Minibinder variants against a YdhG-like domain-containing protein

The target is a YdhG-like domain-containing protein from unclassified Chloroflexota.

Target sequence: MDPIPPEALLAEYPGPMRDIGEWLRGVVRRAIPTAIERVRPGWRLIGYDLPVGRRRTVYFAMIWAEPAHVHLGFEQGVLMDDPGGLLEGRGITKQVRWVNLAPNAMVEEDDLAGLLHEAARVASMSRSERVALAMSREDLGTG

Starting binder: GPSGAQILYFFRFNLRQFARETPDLAEFTAEEIVKKVVENYFEPGDVKSPEVIEAAKKLANAVLDELAGGEKDPDKMIIPDSLKELIRAFE

Co-folded model of the target and the binder:
């Protein structure tokens, strides 16, 4: 079975959402040139893996489109520094965070690049390092 | 609170993450998987609607079907098109 290319997945959405998705693909490629892009067709995701060893990769980011928005998502987003306040999901999900983009959104590429570098840093941590980071944030986590 | 569609969009991502992190996933029922994903990945109190829970169970069953068919890599699993349409129905 041939893999679905990312452009074919995005072409299923309205033109403005396709355009945002294609722009985000460029943002990821420019921010993390070593990222491996691969569609997960059963989940309708454009997924990004980072090579971290000889035959090992870690999943650090994803793009998914909907009829009215496109998202740049991070499975370990709760651990990422977010100085611009761009990540959504607090109060809904414990770990996953995302940037929500629609045609009138005013989000700078450099801010997204910063989040992508954070996502790569967190994904490259060991599980025990991520657990320790999460626990240290909860110890400080009076709101 | 979040809409049913928002919950199901993010249940999908968390289910995939749970599948990757749970080597014995095939030993759970769909109901147990939904309960674990909600407990582990969602803040308390937001996943309540019976209709959303039933949709989440259908997603969990799709994963169990892929495991039964021998596909153990969550990134290669095939989710039926009918489930994609189910999520859209909450929009």
């Amino acid at each position: 079975m041939d893999p679905i290319p990312p452009e074919a997945l995005l072409a299923e959405y309205p033109g403005p959402m396709r355009d945002i998705g294609e722009w985000l693909r460029g943002v990821v490629r420019r921010a993390i040139p070593t990222a491996i892009e691969r569609v997960r067709p059963g989940w309708r995701l454009i997924g990004y893996d980072l090579p971290v060893g000889r035959r090992r990769t870690v999943y650090f980011a994803m793009i998914w489109a909907e009829p009215a928005h496109v998202h740049l998502g991070f499975e370990q987003g709760v651990l990422m520094d977010d100085p611009g306040g761009l990540l959504e999901g607090r109060g809904i999900t414990k770990q996953v965070r995302w940037v929500n983009l629609a045609p009138n959104a005013m989000v700078e590429e450099d801010d997204l690049a910063g989040l992508l570098h954070e996502a790569a840093r967190v994904a490259s941590m060991s599980r025990s390092e991520r657990v320790a980071l999460a626990m240290s944030r909860e110890d400080l986590g009076t709101g | 609170g979040p809409s049913g569609a928002q919950i199901l969009y993010f249940f999908r991502f968390n289910l995939r993450q749970f599948a990757r992190e749970t080597p014995d996933l095939a030993e759970f029922t769909a109901e147990e998987i939904v309960k674990k994903v909600v407990e582990n990945y969602f803040e308390p109190g937001d996943v309540k609607s019976p209709e959303v829970i039933e949709a989440a169970k259908k997603l969990a069953n799709a994963v169990l079907d892929e495991l039964a068919g021998g596909e153990k890599d969550p990134d290669k699993m095939i989710i039926p098109d009918s489930l994609k349409e189910l999520i859209r129905a909450f929009e």

All structures and binding outcomes here are computational predictions, and none has been measured.

1. The first candidate changes binder tyrosine 9 to serine, in helix 1, where the ring rests against target Glu66. Computed binding holds about level, and the starting binder remains the parent sequence. Ser9 hydrogen-bonds to target Trp64 and Glu66, so polar contacts may make up for the lost ring.

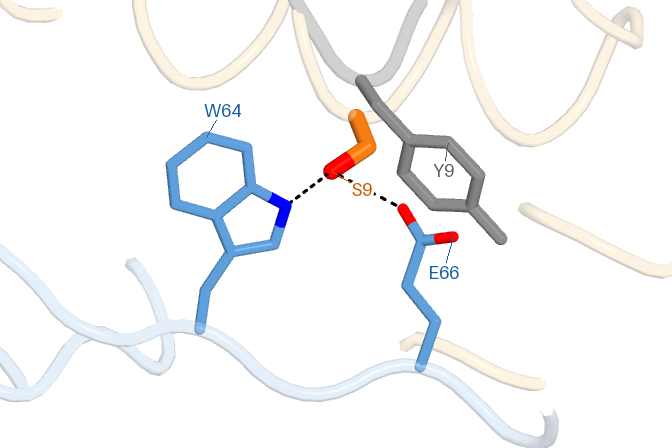
Tyrosine 9 to serine beside target Trp64 and Glu66, with the old side chain gray, the new one orange and target residues blue. The close-ups each come from a single predicted structure, whose polar contacts are dashed; some don't hold up in repeat predictions, and the text doesn't count them.

2. Isoleucine 79 to glutamate alters a binder loop residue that lies against target Gly42 and Trp43. Computed binding goes down sharply, and the edit is dropped. No reliable pose emerges, but a charged group probably suits this nonpolar contact poorly.

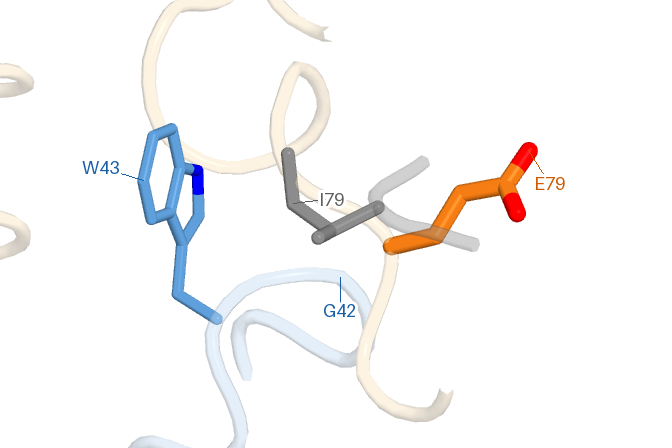
Isoleucine 79 to glutamate, overlaid on the parent's pose, with target Gly42 and Trp43.

3. This candidate combines glutamate 39 to tryptophan in helix 2 with arginine 88 to tryptophan in helix 4. The binder's Glu39 backbone hydrogen-bonds to target Lys94, while its Arg88 has no consistent partner. The pair underperforms in silico and is set aside. The complex cannot be placed with confidence, and neither edit can be blamed individually.

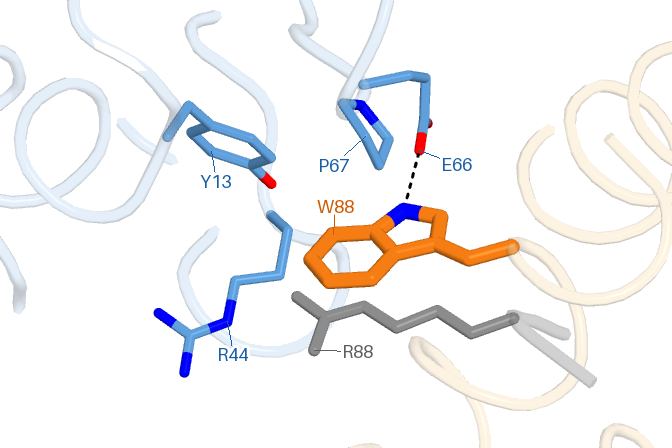
Arginine 88 to tryptophan, with target Tyr13, Arg44, Glu66 and Pro67.

4. The edit is arginine 16 to histidine, in helix 1. On the target, the arginine touches Trp43, hydrogen-bonds to Tyr59 and forms a salt bridge with Glu75, while sitting near Arg40. Computed binding goes up by a large margin, making this the parent sequence. His16 still meets both aromatic rings, and binder Phe10 gains contact with target Ile92. A smaller, mostly neutral side chain likely relieves repulsion from target Arg40, outweighing the lost polar bonds.

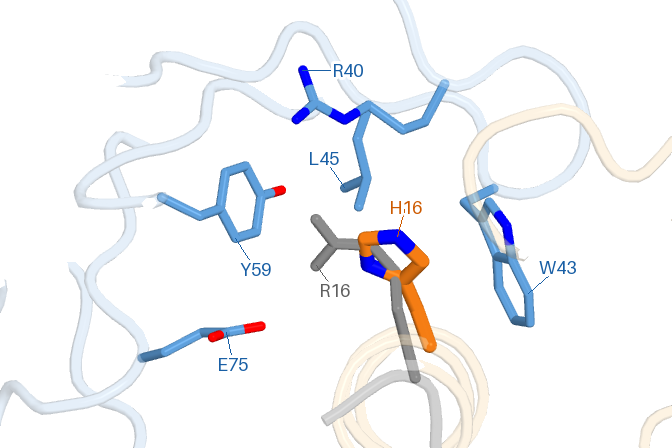
Arginine 16 to histidine among target Arg40, Trp43, Leu45, Tyr59 and Glu75.

5. Asparagine 40 to lysine changes a helix 2 residue that only grazes target Lys94 and Gln95. The candidate underperforms the parent sequence in silico, so asparagine stays. The new lysine brushes target Lys94, and binder Phe13 loses target Leu45. Repulsion between the lysines is plausible, though their contact is marginal.

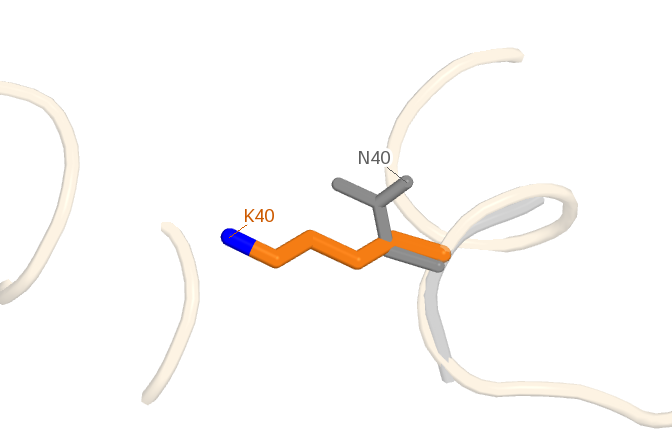
Asparagine 40 to lysine, with no target residue close enough to draw.

6. Also in helix 2, tyrosine 41 to threonine replaces a residue whose backbone hydrogen-bonds to that of target Lys94. Computed binding goes down steeply, and tyrosine is retained. The backbone bond survives, but contacts shift along helix 1, where binder Arg20 loses its salt bridge to target Glu75. The tyrosine may help hold the binder in shape.

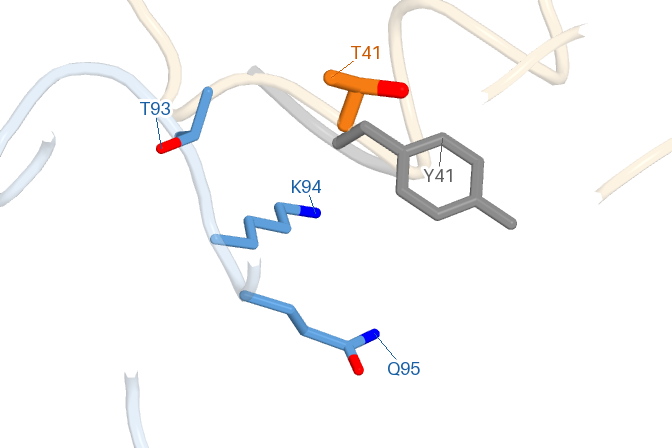
Tyrosine 41 to threonine beside target Thr93, Lys94 and Gln95.

7. Arginine 20 to leucine edits a helix 1 residue that leans on target Tyr59 and pairs with target Glu75. In silico this candidate underperforms badly and is discarded. Leu20 finds no lasting contact, and the backbone bond between binder Met77 and target Gly42 disappears too. The site appears to need arginine's reach and positive charge.

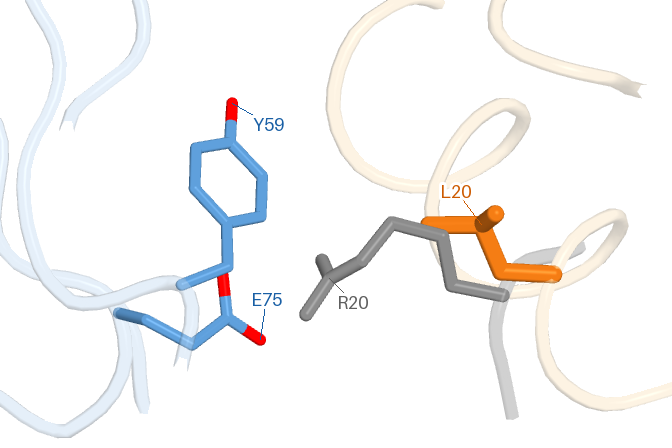
Arginine 20 to leucine, with target Tyr59 and Glu75.

8. Aspartate 75 to glutamate lengthens a binder loop residue that forms salt bridges with target Arg38 and Arg40. Computed binding goes down, so aspartate stays. The glutamate engages only target Arg40. Since the charge is unchanged, the extra methylene probably places the carboxylate less well.

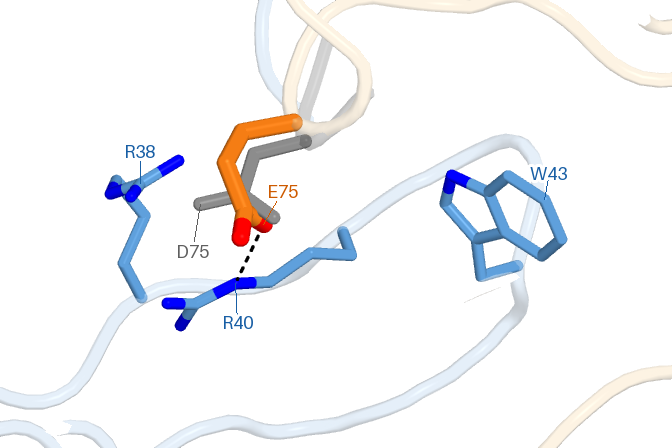
Binder aspartate 75 to glutamate near target Arg38, Arg40 and Trp43.

9. Phenylalanine 13 to asparagine in helix 1 comes with isoleucine 78 to valine in a loop. The phenylalanine sits against target Leu45, Met62, Glu75 and Val96, and the isoleucine against target Pro41. Computed binding goes far down, and neither edit is kept. Both new residues merely skim the target, and binder Arg20 loses its salt bridge. A small polar residue on a hydrophobic patch is the likelier cause, although the edits are not separated.

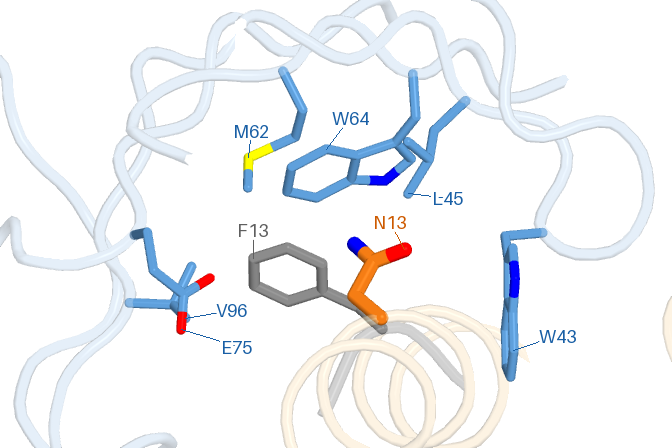
Phenylalanine 13 to asparagine among target Trp43, Leu45, Met62, Trp64, Glu75 and Val96.

10. Tyrosine 41 to valine returns to the helix 2 residue that shares a backbone bond with target Lys94. It underperforms heavily in silico, leaving the parent sequence in place. That bond persists, but binder Phe10, His16 and Arg20 lose target Ile92, Tyr59 and Glu75, respectively. Valine and threonine are both small and beta-branched, so lost bulk or poorer helix formation could explain both results.

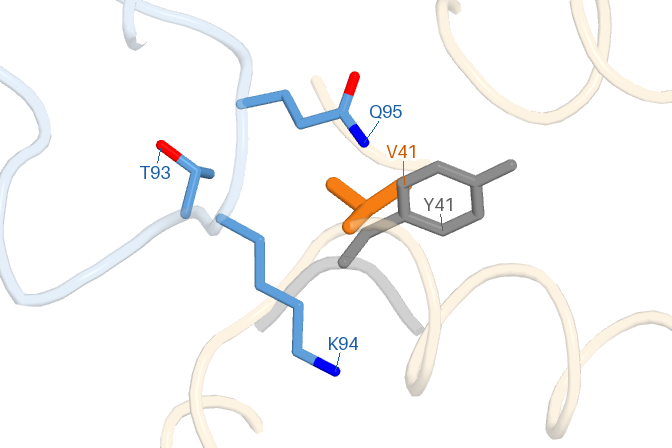
Tyrosine 41 to valine beside target Thr93, Lys94 and Gln95.

11. Histidine 16 to tryptophan enlarges the helix 1 ring that meets target Trp43 and Tyr59. Computed binding goes down a long way, and histidine stays. Trp16 keeps both partners and adds target Arg40. New polar contacts form elsewhere, while binder Phe10 loses target Ile92. The added contacts do not explain the decline; perhaps the bulky ring disturbs how the helix sits.

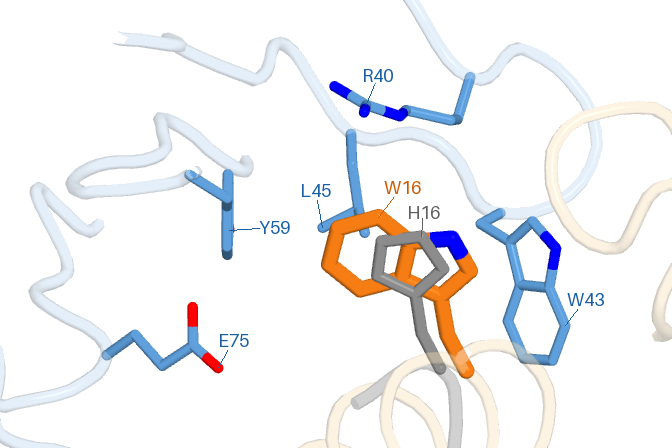
Histidine 16 to tryptophan among target Arg40, Trp43, Leu45, Tyr59 and Glu75.

12. Tyrosine 9 to glutamine replaces the helix 1 ring lying against target Glu66. There is little change in computed binding, and the edit is not carried forward. Gln9 hardly reaches that glutamate, which suggests the contact contributes little.

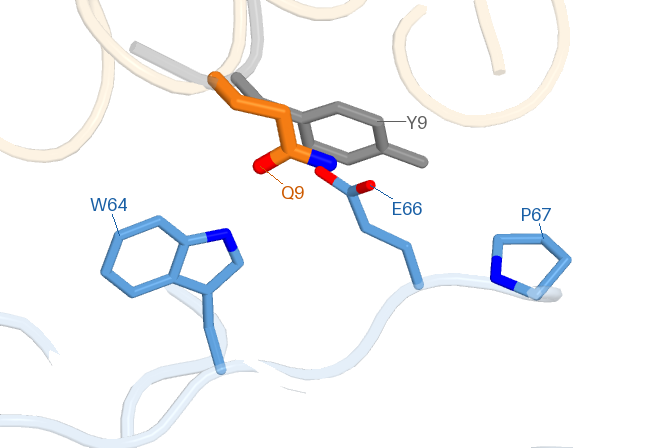
Tyrosine 9 to glutamine, with target Trp64, Glu66 and Pro67.

13. Glutamate 43 to asparagine shortens a binder loop residue that lies along target Gly91 and Ile92, sharing a backbone hydrogen bond with the latter. This candidate underperforms in silico and is dropped. Asn43 bonds to the backbone of target Gly91 but lets go of Ile92, apparently a poor exchange for the original pairing.

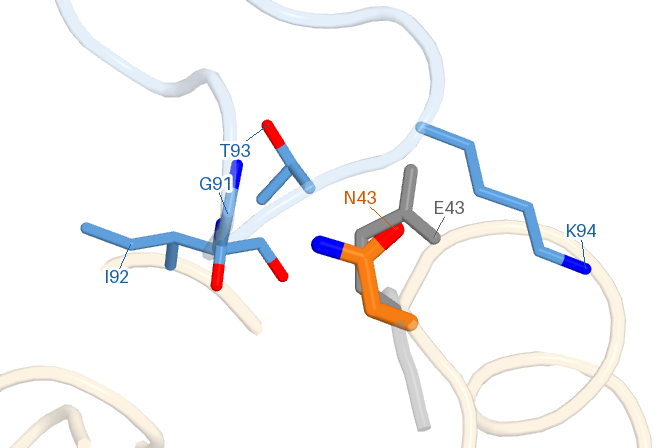
Glutamate 43 to asparagine along target Gly91, Ile92, Thr93 and Lys94.

14. Leucine 15 to phenylalanine in helix 1 is paired with glutamate 39 to lysine in helix 2. The leucine touches target Trp43, and the glutamate's backbone bonds to target Lys94. Computed binding is essentially unchanged, so the parent sequence stands. Both contacts persist, and binder Phe13 adds target Trp98. The tolerance may arise because one edit stays hydrophobic and the other site interacts through its backbone.

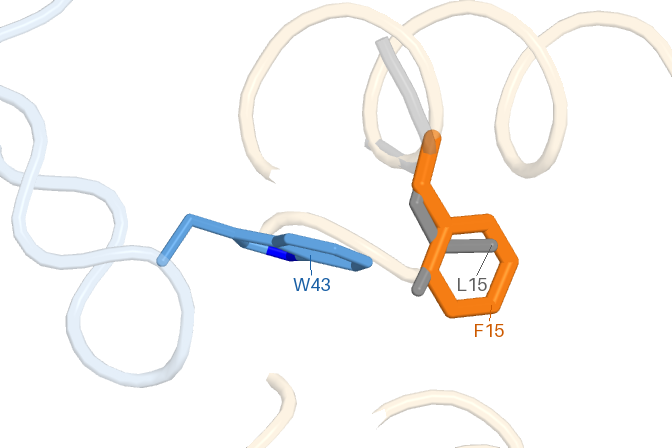
Leucine 15 to phenylalanine beside target Trp43.

15. Here histidine 16 to asparagine accompanies glutamate 43 to asparagine. The helix 1 histidine contacts target Trp43 and Tyr59, and the loop glutamate contacts target Gly91 and Ile92. Computed binding goes down severely, and both edits are rejected. There is no dependable pose to inspect. The decline exceeds that from the loop edit alone, suggesting that losing the histidine ring carries its own cost.

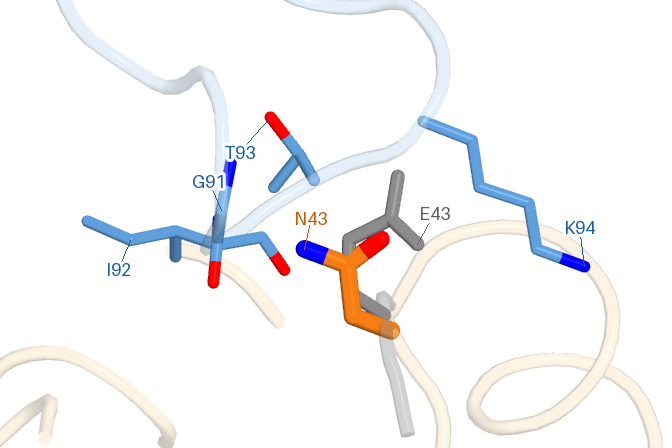
Glutamate 43 to asparagine in the two-edit candidate, with target Gly91, Ile92, Thr93 and Lys94.

16. Isoleucine 79 to leucine moves a branch point in the binder loop residue now resting on target Gly42. The candidate outperforms in silico and becomes the parent sequence. Leu79 reaches both Gly42 and Trp43 on the target, and binder Phe13 picks up target Trp98. Leucine keeps the nonpolar character that glutamate lacks, and its shape probably fits the indole better.

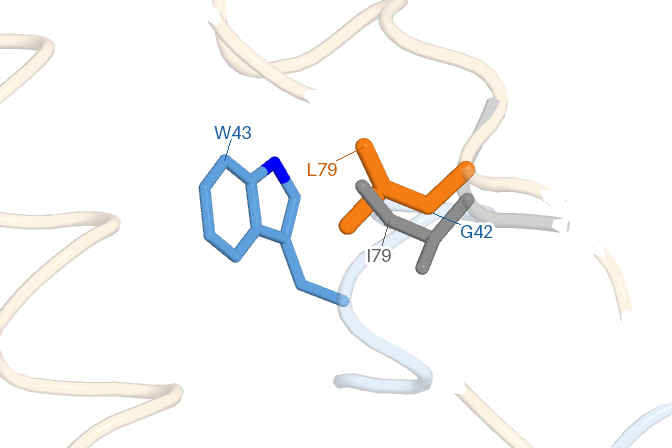
Isoleucine 79 to leucine, with target Gly42 and Trp43.

17. Phenylalanine 13 to isoleucine in helix 1 is combined with lysine 84 to glutamate in helix 4. The ring covers target Leu45, Met62, Trp64, Val96 and Trp98, while the lysine pairs with target Glu12 and lies near target Arg44. Computed binding goes up, and both edits enter the parent sequence. Ile13 retains target Leu45, Met62 and Trp64, and Glu84 forms a salt bridge with target Arg44, which binder Arg12 and Arg88 now also approach. Turning repulsion into attraction is a plausible reason, but neither edit is tested alone.

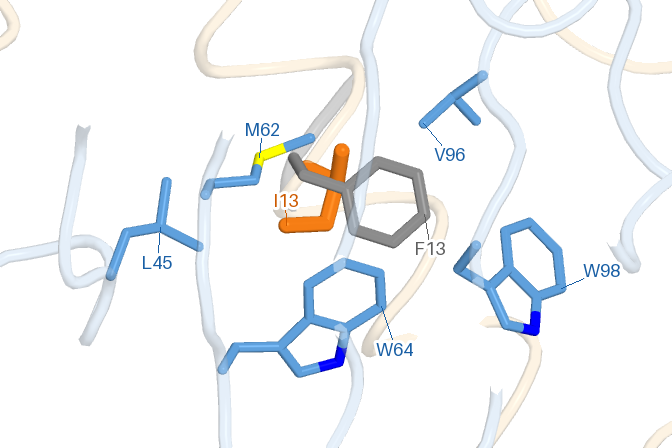
Phenylalanine 13 to isoleucine among target Leu45, Met62, Trp64, Val96 and Trp98.

18. Asparagine 40 to tyrosine puts a ring on helix 2 where the amide just brushes target Lys94 and Gln95. In silico it performs on a par with the parent sequence, which is retained. Tyr40 makes the same faint contacts, so the extra surface seems to go unused.

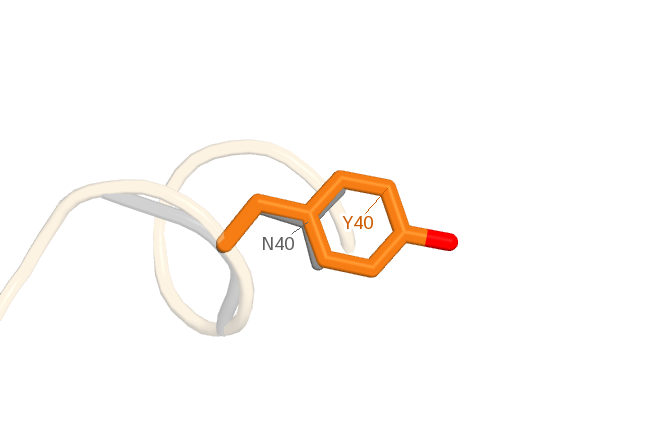
Asparagine 40 to tyrosine, with no target residue near enough to show.

19. Valine 63 to tryptophan in helix 3 comes with aspartate 81 to lysine in helix 4. The valine touches target Trp43, and the aspartate has no regular target partner. Computed binding goes down, and neither edit is adopted. Binder Trp63 keeps the same contact, Lys81 grazes target Glu12, and binder His16 and Arg20 now lie close to target Arg40. Crowding or charge repulsion could be responsible, but the two edits cannot be disentangled.

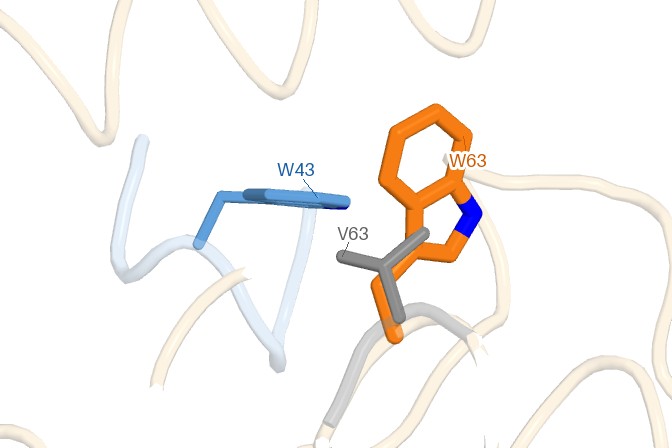
Valine 63 to tryptophan beside target Trp43.

The best design overall is candidate 17, which far outperforms the starting binder in silico and has a confidently predicted interface. It carries phenylalanine 13 to isoleucine, arginine 16 to histidine, isoleucine 79 to leucine and lysine 84 to glutamate.

Final binder: GPSGAQILYFFRINLHQFARETPDLAEFTAEEIVKKVVENYFEPGDVKSPEVIEAAKKLANAVLDELAGGEKDPDKMILPDSLEELIRAFE

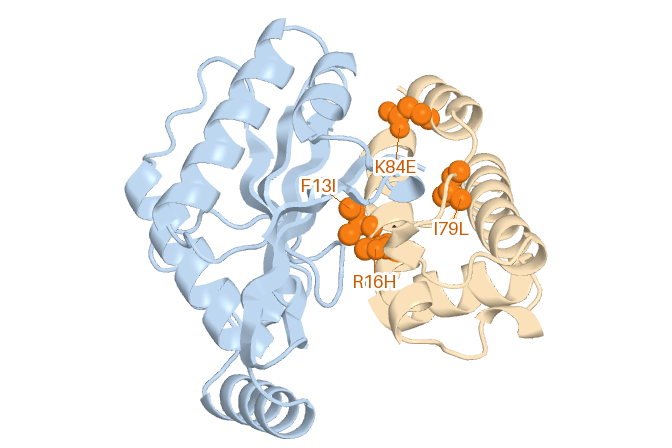
The whole final complex, with the target pale blue, the binder pale orange and side chains that differ from the start as orange spheres.

The predictions favor a binder that covers the target's hydrophobic surfaces with side chains of suitable size. On helix 1, that means a nonpolar residue at position 13 against target Leu45, Met62 and Trp64, with binder Phe10 alongside. Position 16 does best with histidine's compact, mostly neutral ring against target Trp43 and Tyr59; arginine and tryptophan fare much worse. Leucine is the preferred residue tried at loop position 79, beside target Gly42 and Trp43, where glutamate should be avoided.

Around these contacts, the predictions favor complementary charges: binder Arg20 for target Glu75, the short binder Asp75 for target Arg40, and probably binder Glu84 for target Arg44. They also favor keeping binder Tyr41 and Glu43, whose backbones pair with the target loop at Lys94 and Ile92. Avoid small beta-branched residues at binder position 41, asparagine at 43 and lysine at 40. Position 9 is more forgiving, accepting serine or glutamine with little change in computed binding.